# A nanobody against polyhydroxyalkanoic acid synthase

The target, a polyhydroxyalkanoic acid synthase sequence from Rhodospirillales: MPKPLTLSIPHSLGRAEARRRLVDGMGEARARLSALSASVEESWTGDRLEFRVVALAQTIAGHIDVLDDSVEMEVRLPWALALLADRIRSKVTRQGTLMLEKK

The starting nanobody (VHH): QVQLVESGGGLVQAGGSLRLSCTASGYTDGIYLTAWYRQAPGKERELVAAIIRNGKSNYADSVKGRFTISRDNTKNTVSLQMDSLKPEDTAVYYCNAFTLDDDPILLAAFWGQGTQVTVSS

In silico complex, binder last:
């Protein structure tokens, strides 16, 4: 099995605002995934979001932890997408950094 | 927009070989991963092989050692060489491309119409 993709995105928003922005961003992501007839499951337990996306006979699953000064993320990629782990890490880190910029 | 066209399917006896081709047209610069899927009647579609832009590839366990995915950048073509074919390889084979653009999401995908592979005993 490929090892999980892990990443950490620092922020200075505080936990509540970071979580609010994450919820908004996930709404946008779900809308875009609908074009692939994707099954998207999400559930919050405290400040941890568990997610599971099934599309094209492939499953992407993981969790996001919202902390006071960072967002910590683990993504388990199917074996084909694991070939792109570095690029996925780069894009998610970039998009997450932009989302969590101070304001 | 990306269009994918598969070719190379057909009827072959067990132990034989076929080479499938998938040619991409349109704006192909955004394609980072190309994959072959297959679907036998009454079964779920399964991922068979994948290759990324830099040539790295991976395979389903059921085809390792028998199938080889390769990329020809000069023709925007990804091929699947299928050797030592077995009746259980009989399926419609689909080419799939994933794009990774700033505006579209990672899961933007394009499919060909499929090509039939039939392996007789």
């Amino acid at each position: 099995m490929p090892k999980p993709l892990t990443l950490s995105i620092p922020h200075s928003l505080g936990r509540a605002e970071a979580r609010r922005r994450l919820v908004d961003g996930m709404g946008e992501a779900r809308a875009r995934l609908s074009a692939l007839s994707a099954s998207v499951e999400e559930s919050w337990t405290g400040d941890r979001l568990e997610f599971r996306v099934v599309a094209l006979a492939q499953t992407i699953a993981g969790h996001i932890d919202v902390l006071d000064d960072s967002v910590e993320m683990e993504v388990r990629l199917p074996w084909a997408l694991a070939l792109l782990a570095d690029r996925i890490r780069s894009k998610v880190t970039r998009q997450g950094t932009l989302m969590l910029e101070k304001k | 927009q990306v269009q994918l066209v598969e070719s190379g399917g057909g009827l072959v006896q067990a132990g034989g070989s076929l080479r499938l081709s998938c040619t991409a047209s349109g704006y192909t610069d955004g394609i980072y991963l190309t994959a072959w899927y297959r679907q036998a009647p009454g079964k779920e579609r399964e991922l068979v092989a994948a290759i990324i832009r830099n040539g790295k590839s991976n395979y389903a366990d059921s085809v390792k050692g028998r199938f080889t995915i390769s990329r020809d950048n000069t023709k925007n073509t990804v091929s699947l060489q299928m050797d030592s074919l077995k009746p259980e390889d009989t399926a419609v084979y689909y080419c799939n491309a994933f794009t990774l653009d700033d505006d579209p999401i990672l899961l933007a995908a394009f499919w060909g119409q499929g090509t039939q592979v039939t392996v007789s005993s």

The site was largely helical. The target's L36, W79, A80, L83 and L84, together with L56 in a loop, offered a hydrophobic surface, while its R32, R87 and K91 supplied positive charge. The starting binder met this site with all three CDR loops and with framework residues Y37, L47 and W111. Residues are numbered sequentially along each chain, not by an antibody scheme.

All structures and binding outcomes described here were computed, not measured. Each candidate was made from the running best, initially the starting nanobody, and compared with it.

## 1. D102Y

D102Y, in the binder's CDR3, left predicted binding about the same. The aspartate had formed a salt bridge with the target's K91, whereas the neutral tyrosine found no lasting partner. Binder L33 and L100 also lost touch with target A80 and K91, respectively. The salt bridge appeared dispensable, and the substitution was not kept.

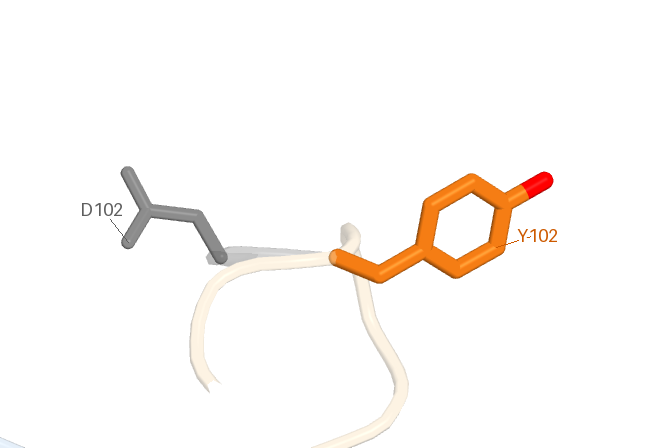
D102Y, with the old binder laid onto the new pose and no target residue near enough to draw; close-ups show old side chains in gray, new ones in orange and target residues in blue. In every panel, a dashed line is a polar contact in that particular model; a bond that most other predictions lack is treated as absent in the text.

## 2. N58Y

The CDR2 substitution N58Y was predicted to impair binding. The asparagine had rested against the target's W79 and L83. An aromatic ring can suit such neighbors, but this candidate could not be placed reliably on the target, perhaps because the ring needed more room than was available. N58 was retained.

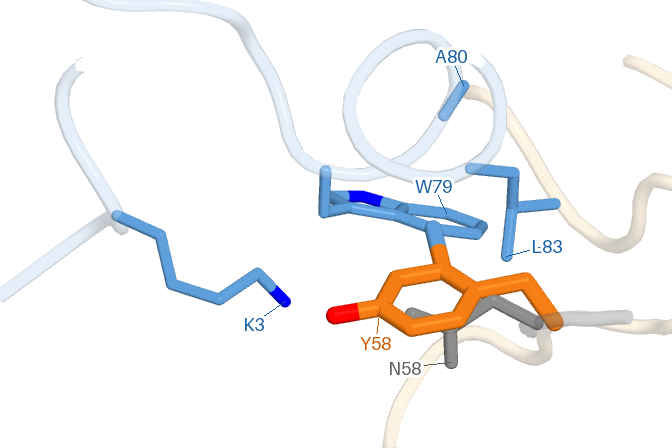
N58Y with target K3, W79, A80 and L83.

## 3. L107I

With L107I in CDR3, the modelled interface was essentially unchanged. Leucine and isoleucine both lay against the target's L36, so this hydrophobic contact tolerated a shift in side-chain branching. The running best kept its leucine.

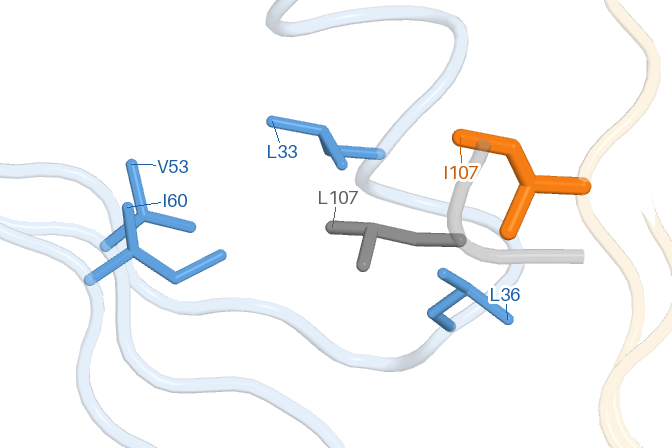
L107I with target L33, L36, V53 and I60.

## 4. N58Q

N58Q scored below the running best. Glutamine preserves asparagine's amide and adds just one methylene, yet the binding geometry became uncertain. Together with the tyrosine result, this suggested little spare room beside the target's W79 and L83. The substitution was dropped.

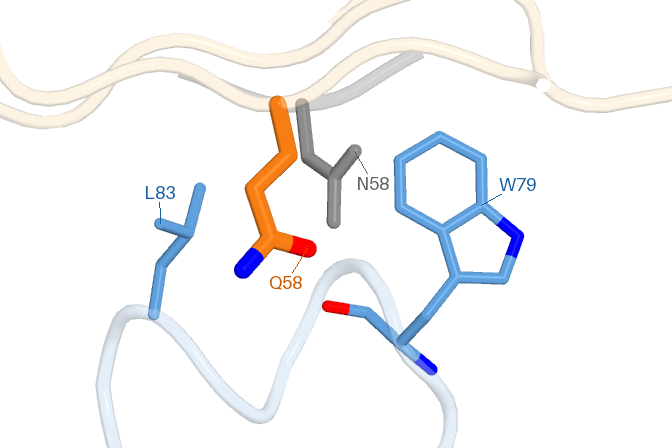
N58Q with target W79 and L83.

## 5. Y32Q, I52Q and L100P

Combining Y32Q, I52Q and L100P, one in each CDR, made predicted binding weaker. Binder Y32 had touched target L84 and R87 and hydrogen-bonded to the arginine. I52 had covered target L83 and L84, and L100 had leaned on target R87 and K91.

No dependable pose emerged. The glutamines reduced hydrophobic surface and proline constrains the backbone, so any of the three could have been responsible. None was kept.

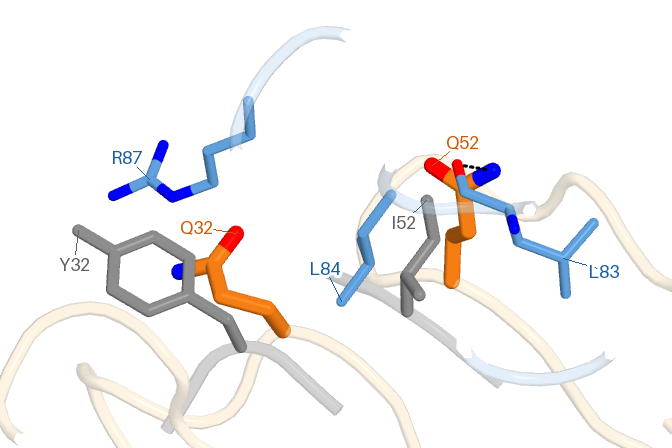
Y32Q and I52Q with target L83, L84 and R87.

## 6. K56Y, N58Q and D103Y

The predicted effect of K56Y, N58Q and D103Y together was negative. Binder K56 had only grazed target L83, and D103 had no regular partner. The candidate's placement was doubtful, as with N58Q alone. That substitution could account for the result, leaving the effect of the tyrosines unknown. The set was discarded.

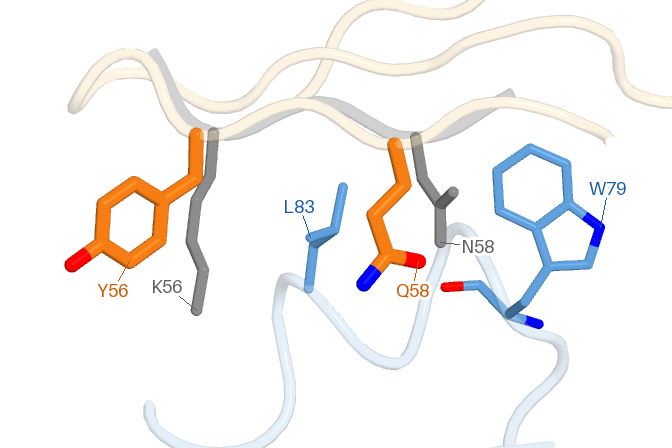
N58Q and K56Y with target W79 and L83.

## 7. I105M

I105M in CDR3 scored level with the running best. Isoleucine had lain against the target's R32, while the more flexible methionine made no persistent contact. The original contact therefore seemed to contribute little. I105 stayed.

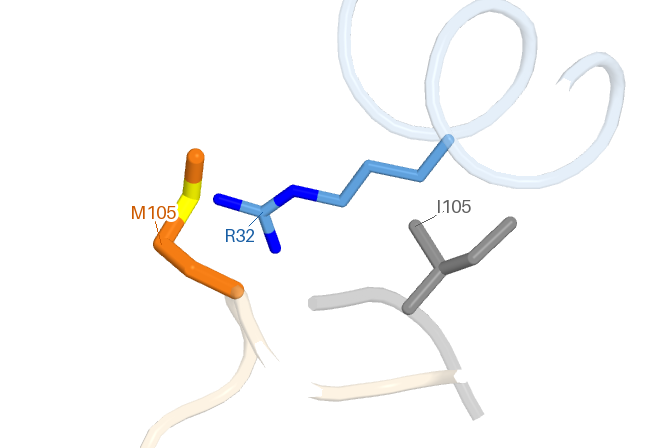
I105M with target R32, the old binder laid onto the new pose.

## 8. L107V

L107V made no appreciable difference to predicted binding. Valine, one carbon smaller, no longer held the contact with target L36 that leucine and isoleucine had made, suggesting that this contact was not essential. The substitution was not adopted.

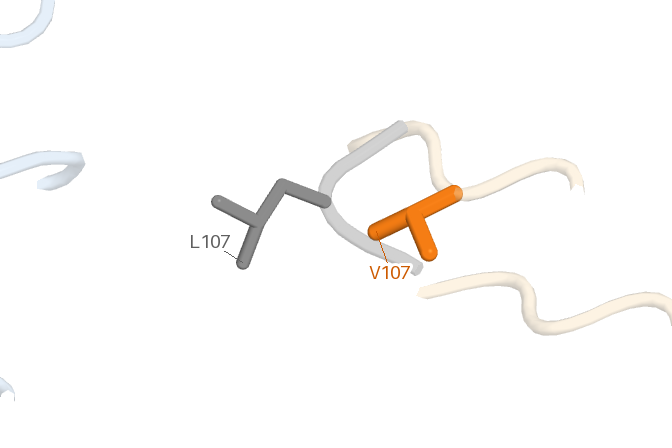
L107V, with the old binder laid onto the new pose and no target residue within drawing range.

## 9. Y32F, N58L and L106I

With Y32F, N58L and L106I, the modelled interface deteriorated, and the binder's position could not be established with confidence. Phenylalanine lacks the hydroxyl with which Y32 could hydrogen-bond to target R87. Leucine replaced the polar amide beside target W79 and L83, while binder L106 had made no stable contact. The first two changes were the likelier causes, but they could not be separated. All three were dropped.

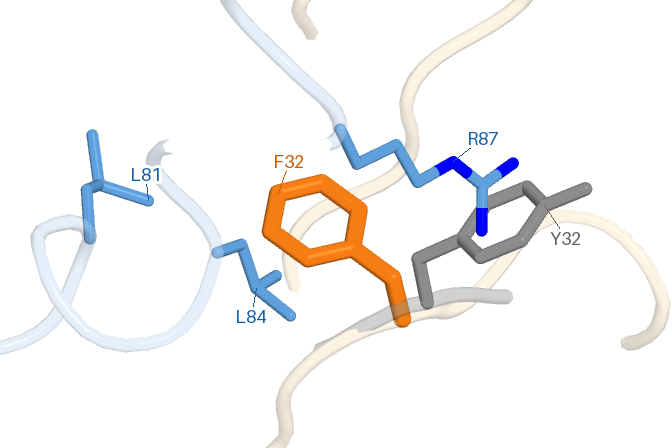
Y32F with target L81, L84 and R87.

## 10. Y32E and I105N

Y32E and I105N together made predicted binding much stronger. The glutamate in CDR1 preserved tyrosine's contact with target L84 and replaced its hydrogen bond to R87 with a salt bridge. N105 gave up the contact with target R32 and found no consistent replacement.

Elsewhere, binder Y37 settled against target L56, and binder L47 left target A80. Binder L100 exchanged its packing against R87 for a backbone hydrogen bond to it. Charge pairing by E32 was the most plausible source of the gain, although neither substitution was tested alone. This candidate became the running best.

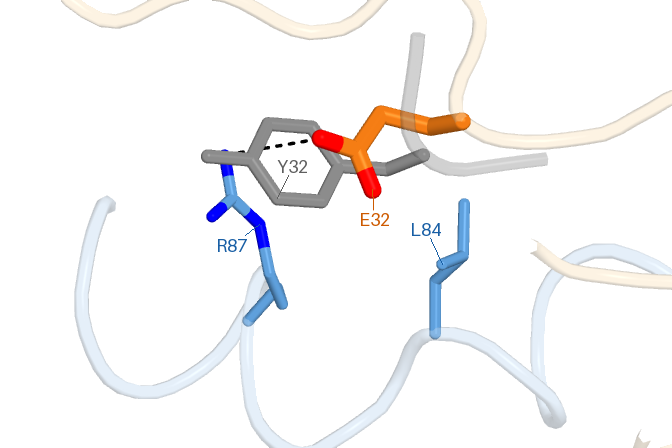
Y32E with target L84 and R87.

## 11. Y59F and D101Y

The predicted effect of Y59F and D101Y was neutral. Binder position 59 brushed target W79 with or without its hydroxyl. D101 had made a backbone hydrogen bond to target K91, which Y101 met only lightly. Neither new ring gained a substantial contact, and neither was kept.

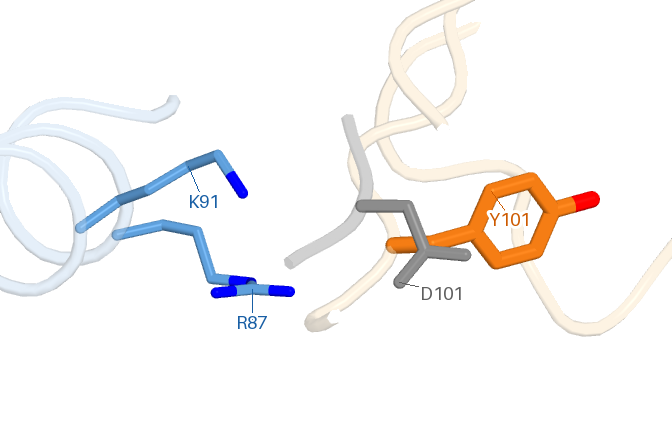
D101Y with target R87 and K91.

## 12. S57G, N58G and Y59V

The adjacent CDR2 substitutions S57G, N58G and Y59V were predicted to improve binding. Binder positions 57 and 59 remained in marginal contact with target L83 and W79, respectively. G58 only skimmed W79, where asparagine had pressed against both residues.

Binder A50 now reached target W79 and binder K56 closed onto target L83, although binder L33 lost target A80. Trimming these side chains may have let the surrounding surface fit more closely. That would agree with the earlier signs of crowding at position 58, but the credit belonged to the set. All three were carried forward in the new running best.

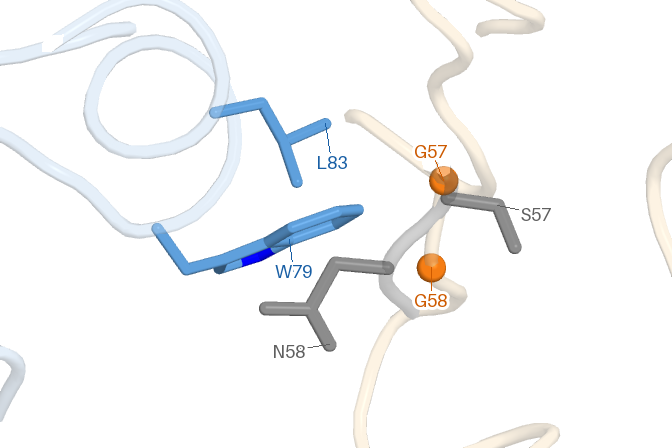
N58G and S57G with target W79 and L83.

## 13. G57I

G57I made predicted binding weaker. Isoleucine stayed at the fringe of target L83, as glycine had, and binder L33 and L47 even regained contact with target A80. These contacts did not explain the decline. A bulky, β-branched residue may have disfavored the local backbone shape. G57 was retained.

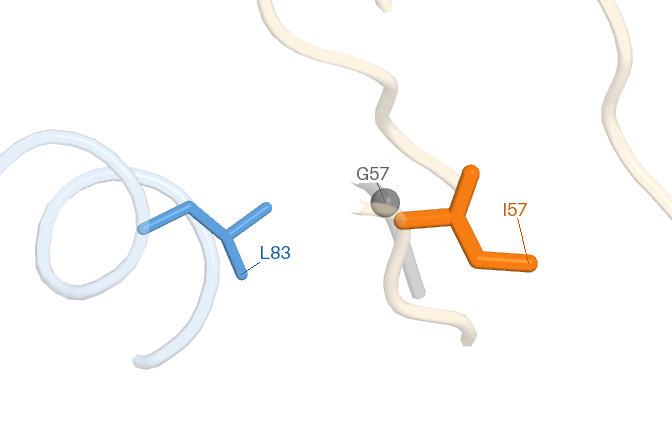
G57I with target L83.

## 14. I52K

I52K in CDR2 left predicted binding comparable to that of the running best. Isoleucine had spanned target L83 and L84. Lysine lost L84 but lay along L83 and hydrogen-bonded to its backbone, a dual role allowed by its hydrocarbon stem and terminal amine.

Binder L33, Y37 and F98 picked up target L83, A57 and L84, respectively, while binder W111 lost target L56. Gains and losses apparently balanced, and I52 stayed.

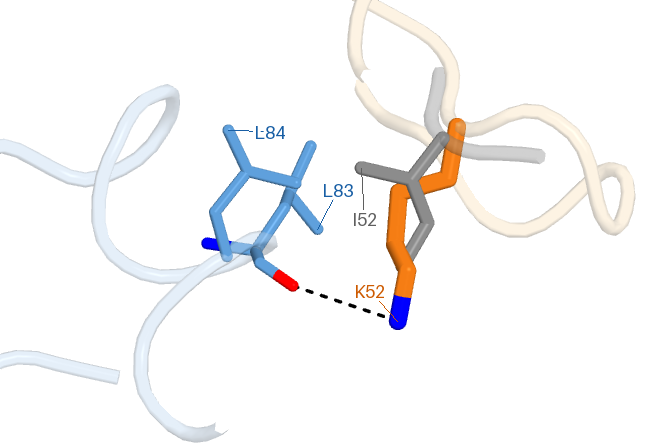
I52K with target L83 and L84.

## 15. D103N

D103N neither raised nor lowered predicted binding to any clear degree. Neither the aspartate nor its amide counterpart engaged the target steadily, so the charge at this CDR3 position seemed unimportant. The running best stood.

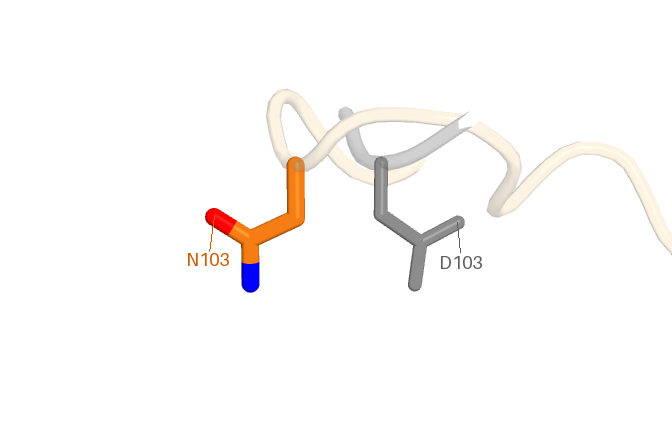
D103N, with no target residue close enough to be shown.

## 16. G58Y and P104D

The candidate carrying G58Y and P104D scored far below the running best. Tyrosine restored close contact with target W79 and L83. D104 formed a salt bridge with target R87, where proline had merely brushed target R32. Binder L47 also regained target A80, and binder N105 hydrogen-bonded to target K91.

However, binder A50 lost target W79, and binder Y37 lost both its packing against target L56 and its hydrogen bond to that residue's backbone. The ring at position 58 may have displaced the framework face, though removing proline could also have loosened CDR3. Both substitutions were rejected.

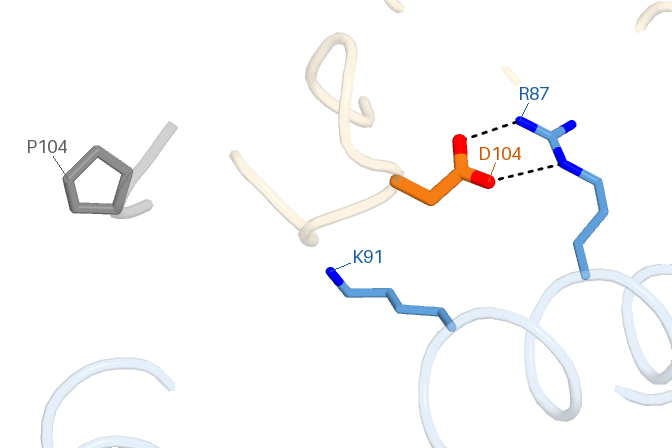
P104D with target R87 and K91, the old binder laid onto the new pose.

## 17. D102T

With D102T, predicted binding held steady. In the running best, D102 paired with the target's R87, whereas the neutral threonine made only glancing contact with target K91. Binder L107 also lost target L36. As with D102Y, removing the salt bridge carried no evident cost. The aspartate remained.

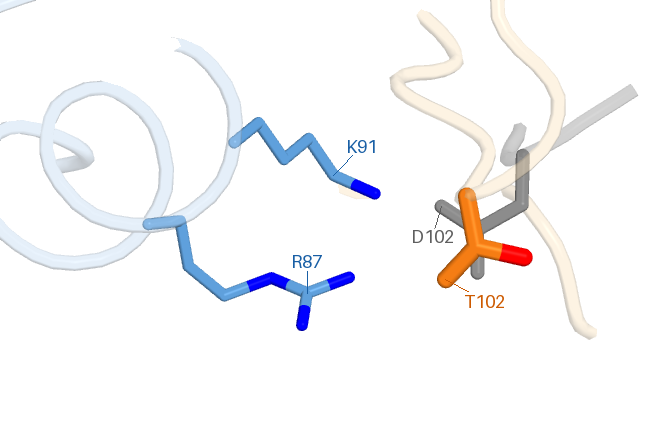
D102T with target R87 and K91.

## 18. G57N

G57N scored on a par with the running best, and contact with target L83 remained minimal. Glycine was therefore not required at this position. Asparagine accommodates unusual backbone angles more readily than isoleucine, which might explain their different outcomes. The substitution was not carried forward.

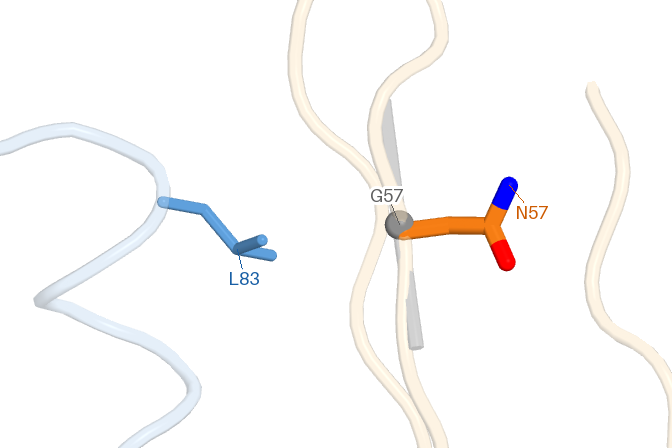
G57N with target L83.

## 19. L100M

L100M in CDR3 improved the modelled interface. Methionine kept leucine's backbone hydrogen bond to target R87 and its contact with K91, and also nestled against R87. Its longer, unbranched side chain probably fitted better along the hydrocarbon stems of these basic residues. Binder F98 gained contact with target L84, and binder N105 hydrogen-bonded to target K91. The substitution was kept.

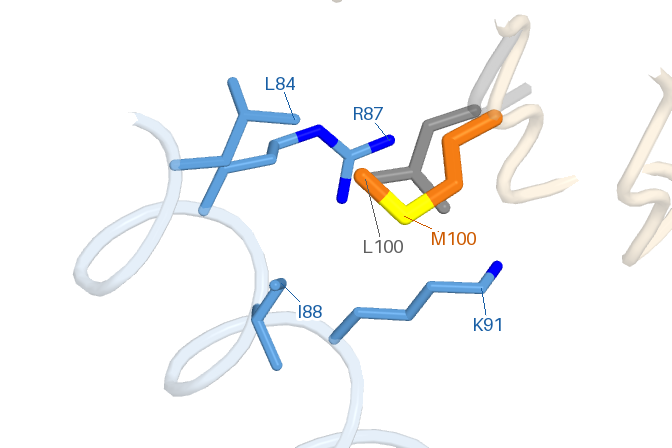
L100M with target L84, R87, I88 and K91.

## The final design

Candidate 19 was the best overall, carrying Y32E, S57G, N58G, Y59V, L100M and I105N. Its interface was modelled with confidence, and its predicted binding was much stronger than that of the starting nanobody.

Its sequence: QVQLVESGGGLVQAGGSLRLSCTASGYTDGIELTAWYRQAPGKERELVAAIIRNGKGGVADSVKGRFTISRDNTKNTVSLQMDSLKPEDTAVYYCNAFTMDDDPNLLAAFWGQGTQVTVSS

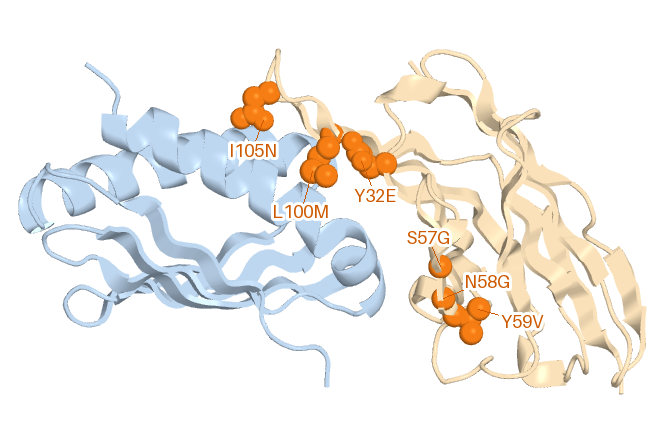
The final complex, with the target in pale blue, the binder in pale orange and side chains that differ from the start as orange spheres.

## What the target wants from a binder

At the target's R87 and K91, the predictions favored a combination of charge pairing and nonpolar contact: glutamate at binder position 32 and a flexible methionine at 100. Only the methionine's benefit was shown in isolation. In the final model, binder D101, D102 and N105 added polar contacts here, with N105 also reaching target R32 and Q95. A salt bridge did not guarantee a benefit, since the one made by D102 could be removed without a clear predicted penalty.

On the hydrophobic surface, the favored design placed binder L47 and A50 against target W79, I52 and K56 against target L83, and L33, I52 and F98 against target L84. Binder Y37, A109 and W111 gathered around target L56, with Y37 also hydrogen-bonding to its backbone. Most of these positions were never varied, so their nonpolar and aromatic side chains were a modelled fit rather than a demonstrated requirement. Binder positions 52, 103 and 107 tolerated the single substitutions tried.

The predictions also favored small residues in CDR2, with glycine at 58 as part of the G57–G58–V59 segment. They argued against isoleucine at 57 and against glutamine or tyrosine at 58, where leaving room for the target's W79 and L83 appeared to serve better than adding bulk.